How does a small helical protein hold on to a surface that mixes greasy side chains, charged groups and exposed backbone? Covering the first releases water favorably, while covering the others has a cost unless they find new partners. Here the surface belongs to small ribosomal subunit protein uS11 from Rickettsia peacockii, and the binder is an 89-residue minibinder.

Target: MNQTVKVKKKKKTITLGVVHIRASFNNTIVTFTDIQGNTISSASAGGNGFKGARKATPYAAQVTIDRASEKAKEYGLKTISIRIGGPGAQRESAMRALFGQNFVVTSILDVSSIAHNGVRPPKRRRV

Starting binder: NEEEEELVEEFVEILLIAEKNFKEILRYAKKHGLLYDFAESFKKGLKKLYKSVLKRIKSKSLRKYLKRFVKNMKRKLEEAFEEVEEEEQ

Structure prediction before any mutation:
Amino acid sequence: MNQTVKVKKKKKTITLGVVHIRASFNNTIVTFTDIQGNTISSASAGGNGFKGARKATPYAAQVTIDRASEKAKEYGLKTISIRIGGPGAQRESAMRALFGQNFVVTSILDVSSIAHNGVRPPKRRRV
Amino acid sequence: NEEEEELVEEFVEILLIAEKNFKEILRYAKKHGLLYDFAESFKKGLKKLYKSVLKRIKSKSLRKYLKRFVKNMKRKLEEAFEEVEEEEQ
Repeated sequence: MNQTVKVKKKKKTITLGVVHIRASFNNTIVTFTDIQGNTISSASAGGNGFKGARKATPYAAQVTIDRASEKAKEYGLKTISIRIGGPGAQRESAMRALFGQNFVVTSILDVSSIAHNGVRPPKRRRV
Repeated sequence: NEEEEELVEEFVEILLIAEKNFKEILRYAKKHGLLYDFAESFKKGLKKLYKSVLKRIKSKSLRKYLKRFVKNMKRKLEEAFEEVEEEEQ
């Protein structure tokens, strides 16, 4: 009965996801979600054994990205948008680590303040 | 050839989303000194994905449509890159 068989539904060929990176002064948290915001994988520097200020180091950011990415790849994510927030210097290390994961990156967005304030404030400051 | 049409539509939507956000991505990458490294990674990744999708399309008309769409999208993305590259920081 193959004329109506729906075998194509077992896995999408092109899967779009979002990676959320929070690089605070005290921690690094990386979360992959689907486009609706449902969590696919998550990792933190604390969860990978880093403690104190070392949770915000370049190395901790790299490890955290690597761990979360492994799970996202097992899920089948290939195309991701990046949402990065926080003032931590490890942000660039997280981005380098993410590019090393060979994802197709379709979006990078700094969401520290923009996600809430950027929706409407531009009218006065548009210049 | 319903499966091929769905795959083409899915890929087209991905490219449209990418195009909409491309300048924002480039500006962030430029701000952080990663403009050219990011642009190369982005182009390489999209080319790989495109080839993977095209390989699975046997319909000559769908292949012709997809190739034309990608050619036009590539031009738009290249123009956007040149624009951001020339901007003052």

Nothing is measured in a lab: structures are predicted, and each effect is called by computation. Each trial modifies the parent sequence, meaning the best design so far, and its changes are dropped unless said to carry forward.

## Trial 1: G45F, V53I

The short version for G45F with V53I: likely no change in predicted binding. Both add hydrophobic bulk to the binder's helix 2, but neither the start nor this variant can be placed reliably on the target.

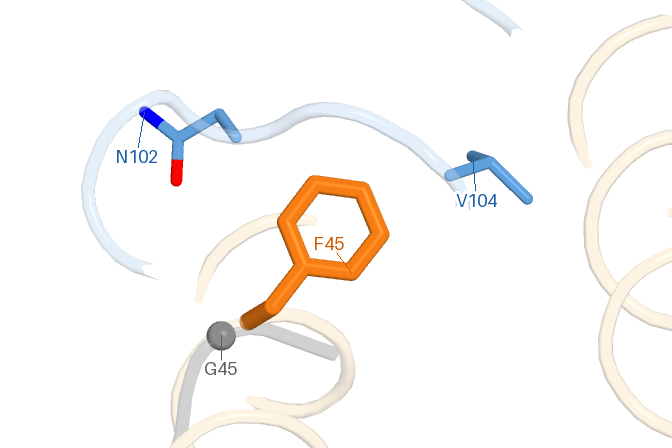
G45F near target Asn102 and Val104, with the old binder overlaid on the new pose (old side chain gray, new orange, target residues blue). Each close-up shows one of several predicted models, with close polar atoms joined by dashes; the text follows the consensus of the predictions, so the two can differ.

## Trial 2: I25Y, L34I

I25Y with L34I is predicted, relative to the parent sequence, to be neutral for binding. Helix 1 gains an aromatic ring and helix 2 a β-branched side chain, yet the binder's placement remains uncertain.

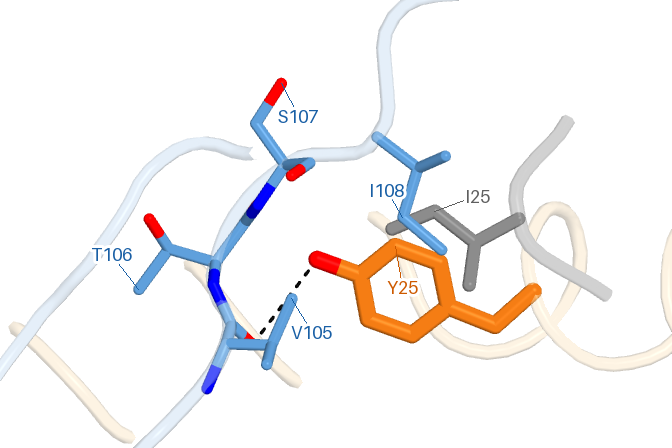
I25Y beside target Val105 through Ile108.

## Trial 3: E3Q, I25P

For the E3Q, I25P variant, the modelled interface binds much as before. Both lie in helix 1, which proline would tend to disrupt, but there is no defined interface to lose.

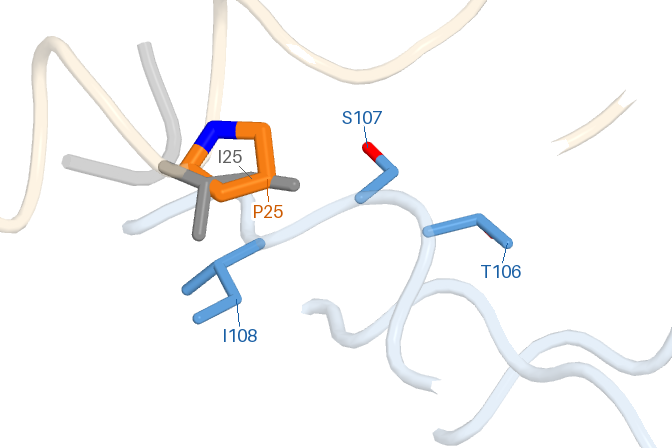
I25P beside target Thr106, Ser107 and Ile108.

## Trial 4: E2N, E3Q

E2N with E3Q is worth a look, because it hardly moves predicted binding. Removing these negative charges from the start of helix 1 still gives no convincing complex.

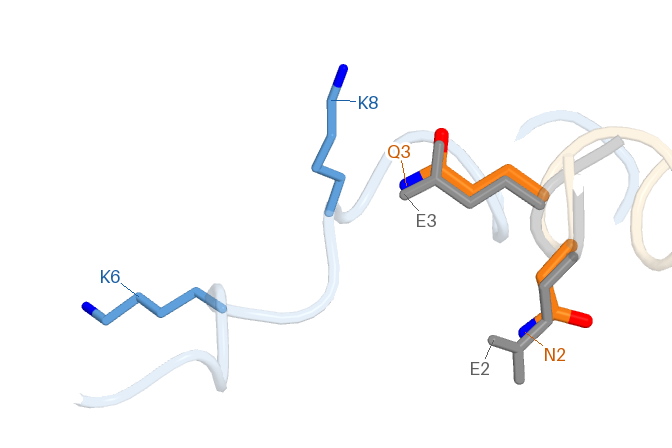
E2N and E3Q with target Lys6 and Lys8.

## Trial 5: I17L, F42L

The short version for I17L with F42L: far better predicted binding. A well-defined complex appears, with binder Leu17 (helix 1) against target Thr106 and binder Leu42 (helix 2) against target Val104, both in one target loop. Leucine suits helices better than isoleucine and may fit this loop more easily, but neither change is tested alone. Both carry forward.

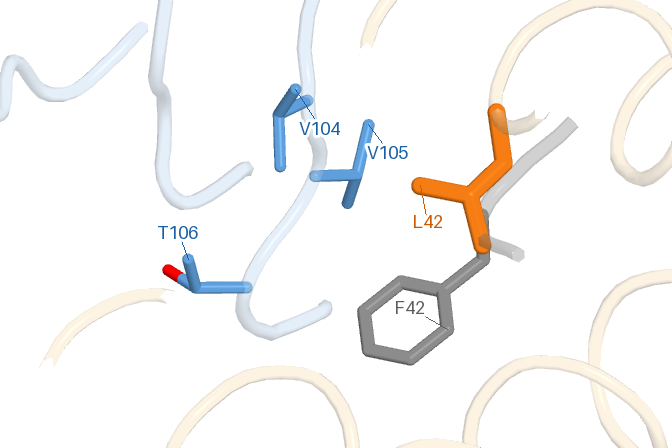
F42L beside target Val104, Val105 and Thr106.

## Trial 6: N21Q, D37W, K44L, G45Y

Together, N21Q, D37W, K44L and G45Y are expected to be highly detrimental to binding. In the parent sequence, Asn21 (helix 1) hydrogen-bonds to the target's Thr106 backbone. On helix 2, Asp37 forms a salt bridge with target Arg96, Lys44 rests on target Asn102, and Gly45 grazes that same loop. The variant has no dependable placement, perhaps because larger side chains crowd a close fit.

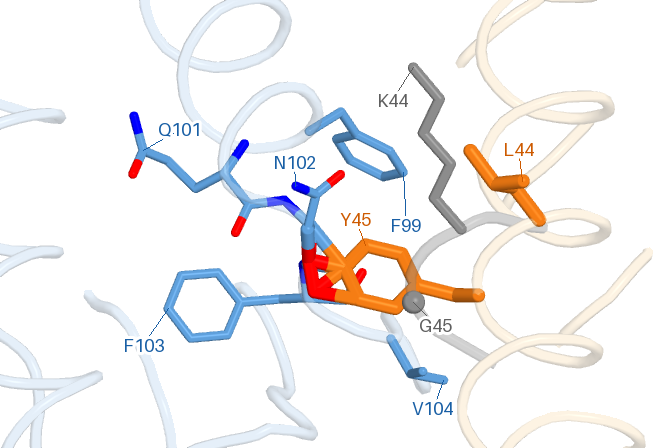
G45Y and K44L near target Phe99, Asn102 and Val104.

## Trial 7: I14H, I25F

For the I14H, I25F variant, the modelled interface binds far worse. Both helix 1 positions keep their partners: His14 still meets target Ile14 and Thr79, and Phe25 target Val105, Ser107 and Ile108. Each even adds a neighbor, but binder Leu7 and Glu10 let go of target Thr13. The rings may shift the helix at the expense of its N-terminal grip.

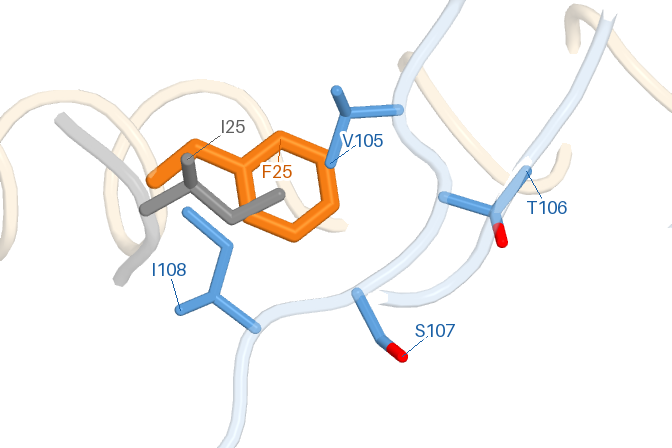
I25F beside target Val105 through Ile108.

## Trial 8: L17M, Y28E, S52T, V53A

The set L17M, Y28E, S52T and V53A deserves a look, because it sharply impairs predicted binding. Binder Tyr28 (helix 1) lies on a target strand, covering Ile108 and hydrogen-bonding to Asp110. Glutamate replaces that bond with a probable repulsion between like charges. Binder Met17 and Thr52 keep their predecessors' contacts, while Ala53 and Leu7 lose touch with target Ile14.

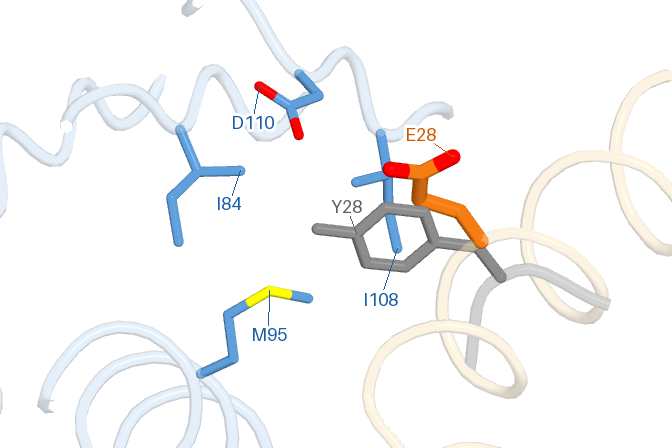
Y28E among target Met95, Ile108 and Asp110.

## Trial 9: L7F, A18Q

The short version for L7F with A18Q: much worse predicted binding. On helix 1, Phe7 keeps target Thr13 but loses target Ile14, and Gln18 adds a hydrogen bond to the target's Val105 backbone. Meanwhile, binder Tyr28 loses its bond to target Asp110, and binder Leu42 leaves target Val104. Fitting glutamine into an alanine's space may pry the surfaces apart.

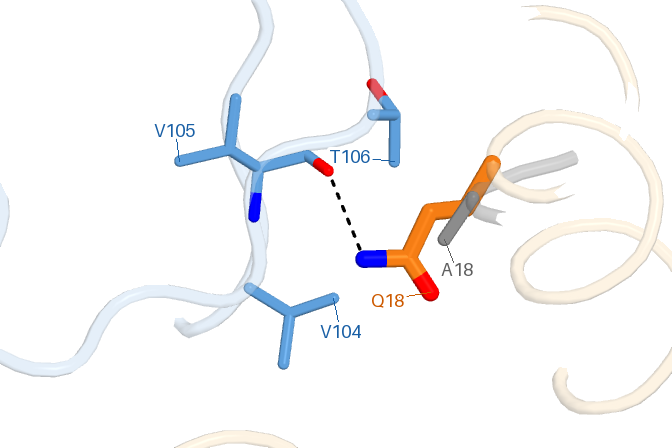
A18Q beside target Val104, Val105 and Thr106.

## Trial 10: H32R, D37K, L42F, K51Q

H32R, D37K, L42F and K51Q are predicted, relative to the parent sequence, to benefit binding. On helix 1, where histidine only brushes target Glu92, Arg32 forms salt bridges with target Glu92 and Asp110. On helix 2, Lys37 gives up aspartate's salt bridge to target Arg96 and lies against that residue and nearby Phe99, presumably using its hydrocarbon stem. The restored Phe42 reaches target Val105 as well as Val104, while binder Gln51 makes no lasting contact.

Charge pairing and broader packing could both contribute. Phenylalanine's return also hints that I17L matters more than F42L in trial 5. All four changes carry forward.

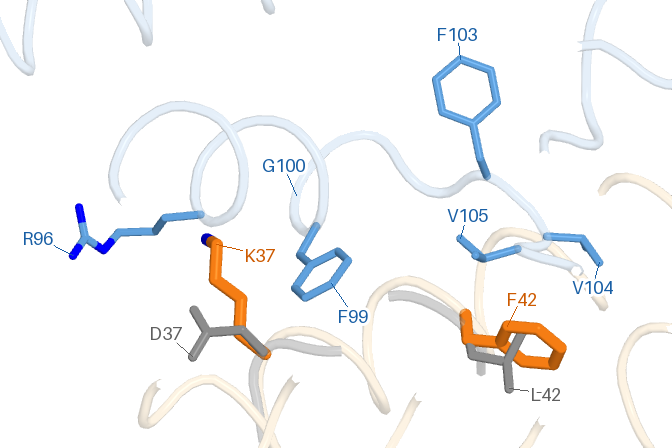
D37K and L42F with target Arg96, Phe99, Val104 and Val105.

## Trial 11: L7T, R32N, S41Y, F42Y

For the L7T, R32N, S41Y, F42Y variant, the computed interface binds far worse. Binder Asn32 loses arginine's salt bridges, and Tyr41 (helix 2) trades serine's hydrogen bonds with target Phe99 and Asn102 for packing. Binder Tyr28 also leaves target Phe99 and Asp110. New hydrogen bonds, from Thr7 to target Thr13 and from Tyr42 to the target's Val105 backbone, apparently cannot compensate.

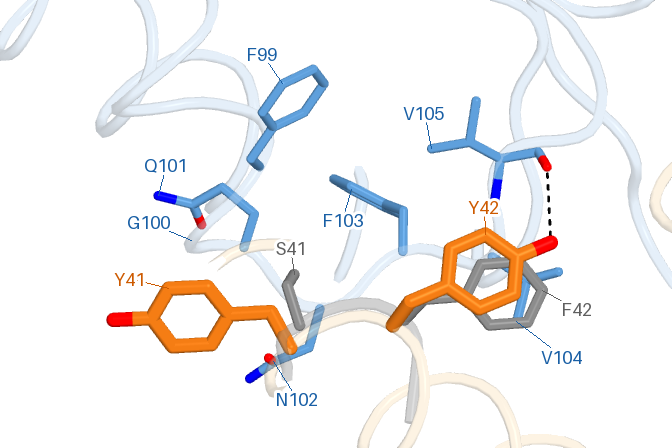
S41Y and F42Y along target Phe99 through Val105.

## Trial 12: I25Q, S41L, F42V, K44S

The combination of I25Q, S41L, F42V and K44S is worth examining, because it greatly weakens predicted binding. No reliable complex remains. Binder position 25 turns polar where it covered target Val105 and Ile108, position 41 loses its hydroxyl, and positions 42 and 44 shrink. Any of these could loosen the hold on the target's loop and strand.

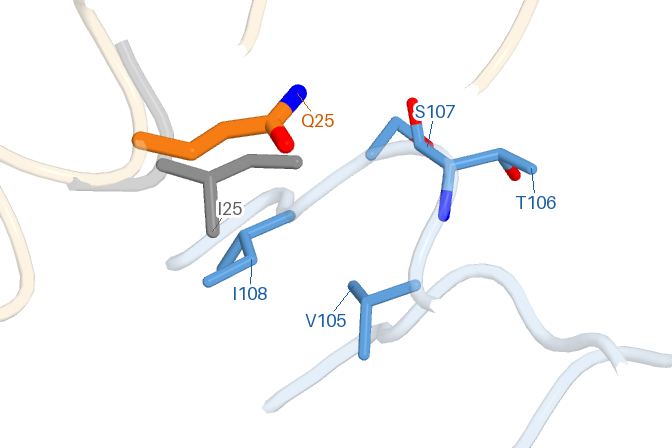
I25Q, overlaid on the parent's pose, beside target Val105 through Ile108.

## Trial 13: L7R, Y28M, A29D, R32W

The short version for L7R, Y28M, A29D and R32W: binding is expected to be far worse. All lie in helix 1. Met28 loses tyrosine's hydrogen bond to target Asp110, and Trp32 exchanges the salt bridges for contact with target Arg91 and Met95. Asp29 puts a charge against target Phe99, and Arg7 leaves target Ile14. Extra packing seems a poor substitute for matching the target's acids.

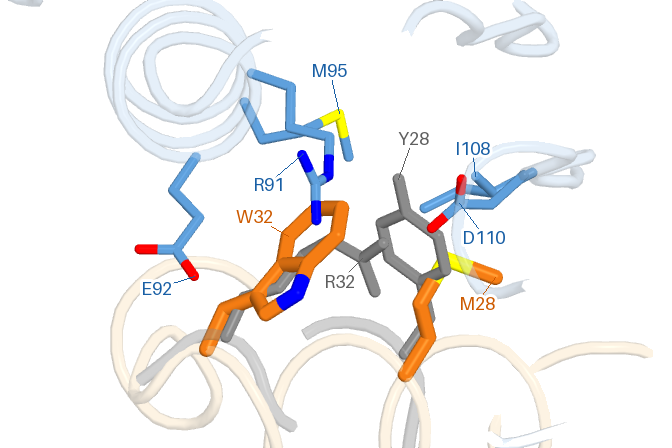
Y28M and R32W near target Glu92, Met95 and Asp110, with the old binder overlaid on the new pose.

## Trial 14: E10V, F11Q, F42A, L49D

E10V, F11Q, F42A and L49D are predicted to be strongly detrimental relative to the parent sequence. The binder no longer settles anywhere with certainty. Valine cannot reproduce Glu10's hydrogen bonds to target Thr13 and Ile14, and alanine removes the ring covering target Val104 and Val105. Aspartate charges the spot where Leu49 (helix 2) meets target Lys78, Thr79 and Val104. Binder Phe11 has little contact to lose.

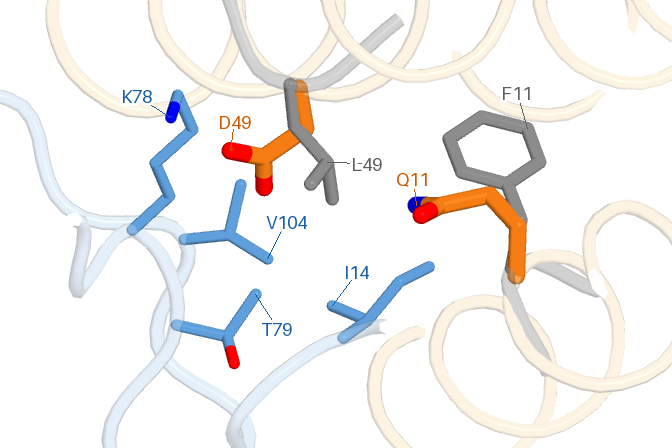
L49D and F11Q, overlaid on the parent's pose, with target Ile14, Lys78, Thr79 and Val104.

## Trial 15: E10I, I25R, L34F, R56Y

For the E10I, I25R, L34F, R56Y variant, modelled binding is far worse. Placement is again uncertain. Plausible causes are the loss of binder Glu10's hydrogen bonds and a charged Arg25 facing hydrophobic target residues. On helix 2, Phe34 also adds bulk where leucine meets target Arg96 and Phe99, whereas position 56 is peripheral.

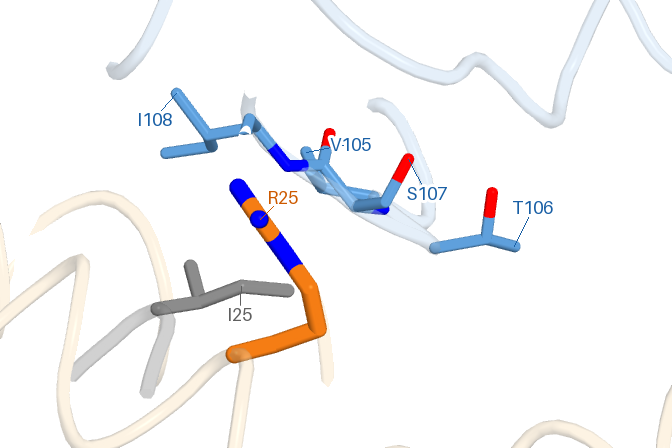
I25R, overlaid on the parent's pose, beside target Val105 through Ile108.

## Trial 16: E10D, N21G, L34V, R56P

The set E10D, N21G, L34V and R56P merits attention, because it severely impairs predicted binding. The binder docks differently: its Asp10, Gly21 and Pro56 have no consistent partners, and its Val34 only skims target Gly37 and Asn38. Shortening positions 10 and 21 probably puts the target's backbone out of reach, and glycine and proline may also destabilize the helices.

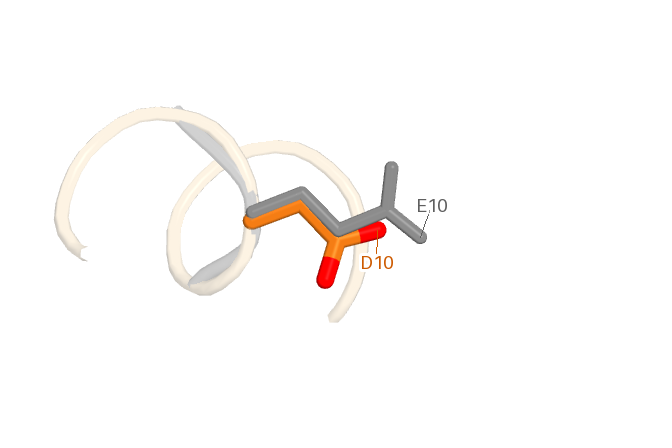
E10D, with the old binder overlaid on the new pose and no target residue near enough to draw.

## Trial 17: L34I, G45A

The short version for L34I with G45A: far worse predicted binding. On helix 2, Ile34 keeps target Phe99 but loses Arg96, while Ala45 presses on target Asn102 through Val104. Binder Glu10 and Tyr28 lose hydrogen bonds to the side chains of target Thr13 and Asp110, and binder Arg32 approaches the like charge of target Arg91. Moving one methyl group and adding another may be enough to tilt the binder.

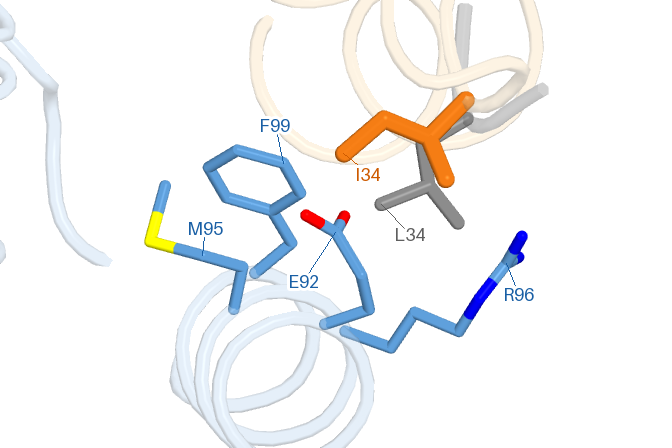
L34I with target Glu92, Met95, Arg96 and Phe99.

## What the predictions favor

The best design overall comes from trial 10. It differs from the start by I17L, H32R, D37K and K51Q, and is predicted to bind far better.

Final binder: NEEEEELVEEFVEILLLAEKNFKEILRYAKKRGLLYKFAESFKKGLKKLYQSVLKRIKSKSLRKYLKRFVKNMKRKLEEAFEEVEEEEQ

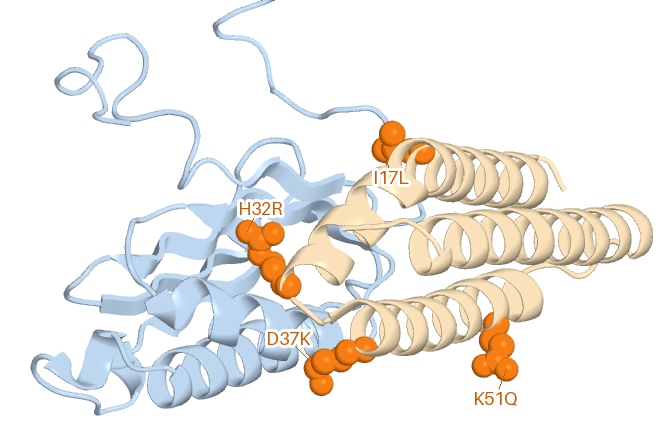
The final complex, with the target pale blue, the binder pale orange and side chains that differ from the start as orange spheres.

Because every trial combines changes, preferences at single positions are inferences. The predictions favor a hydrophobic center, with binder Leu17, Ile25, Phe38, Phe42 and Leu49 covering target Val104 through Ile108. On either side, binder Leu7 and Ile14 meet target Ile14, and binder Leu34 and Lys37 meet target Arg96 and Phe99.

They also favor polar side chains of the right reach: binder Glu10, Asn21 and Ser41 for the target's backbone, and binder Tyr28 and Arg32 for the target's acidic patch at Glu92 and Asp110. Binder Ala18 and Gly45 appear best left small. The things to avoid are an acid facing that patch, polar or charged groups in the hydrophobic center, and added bulk that gains a local contact while breaking hydrogen bonds elsewhere.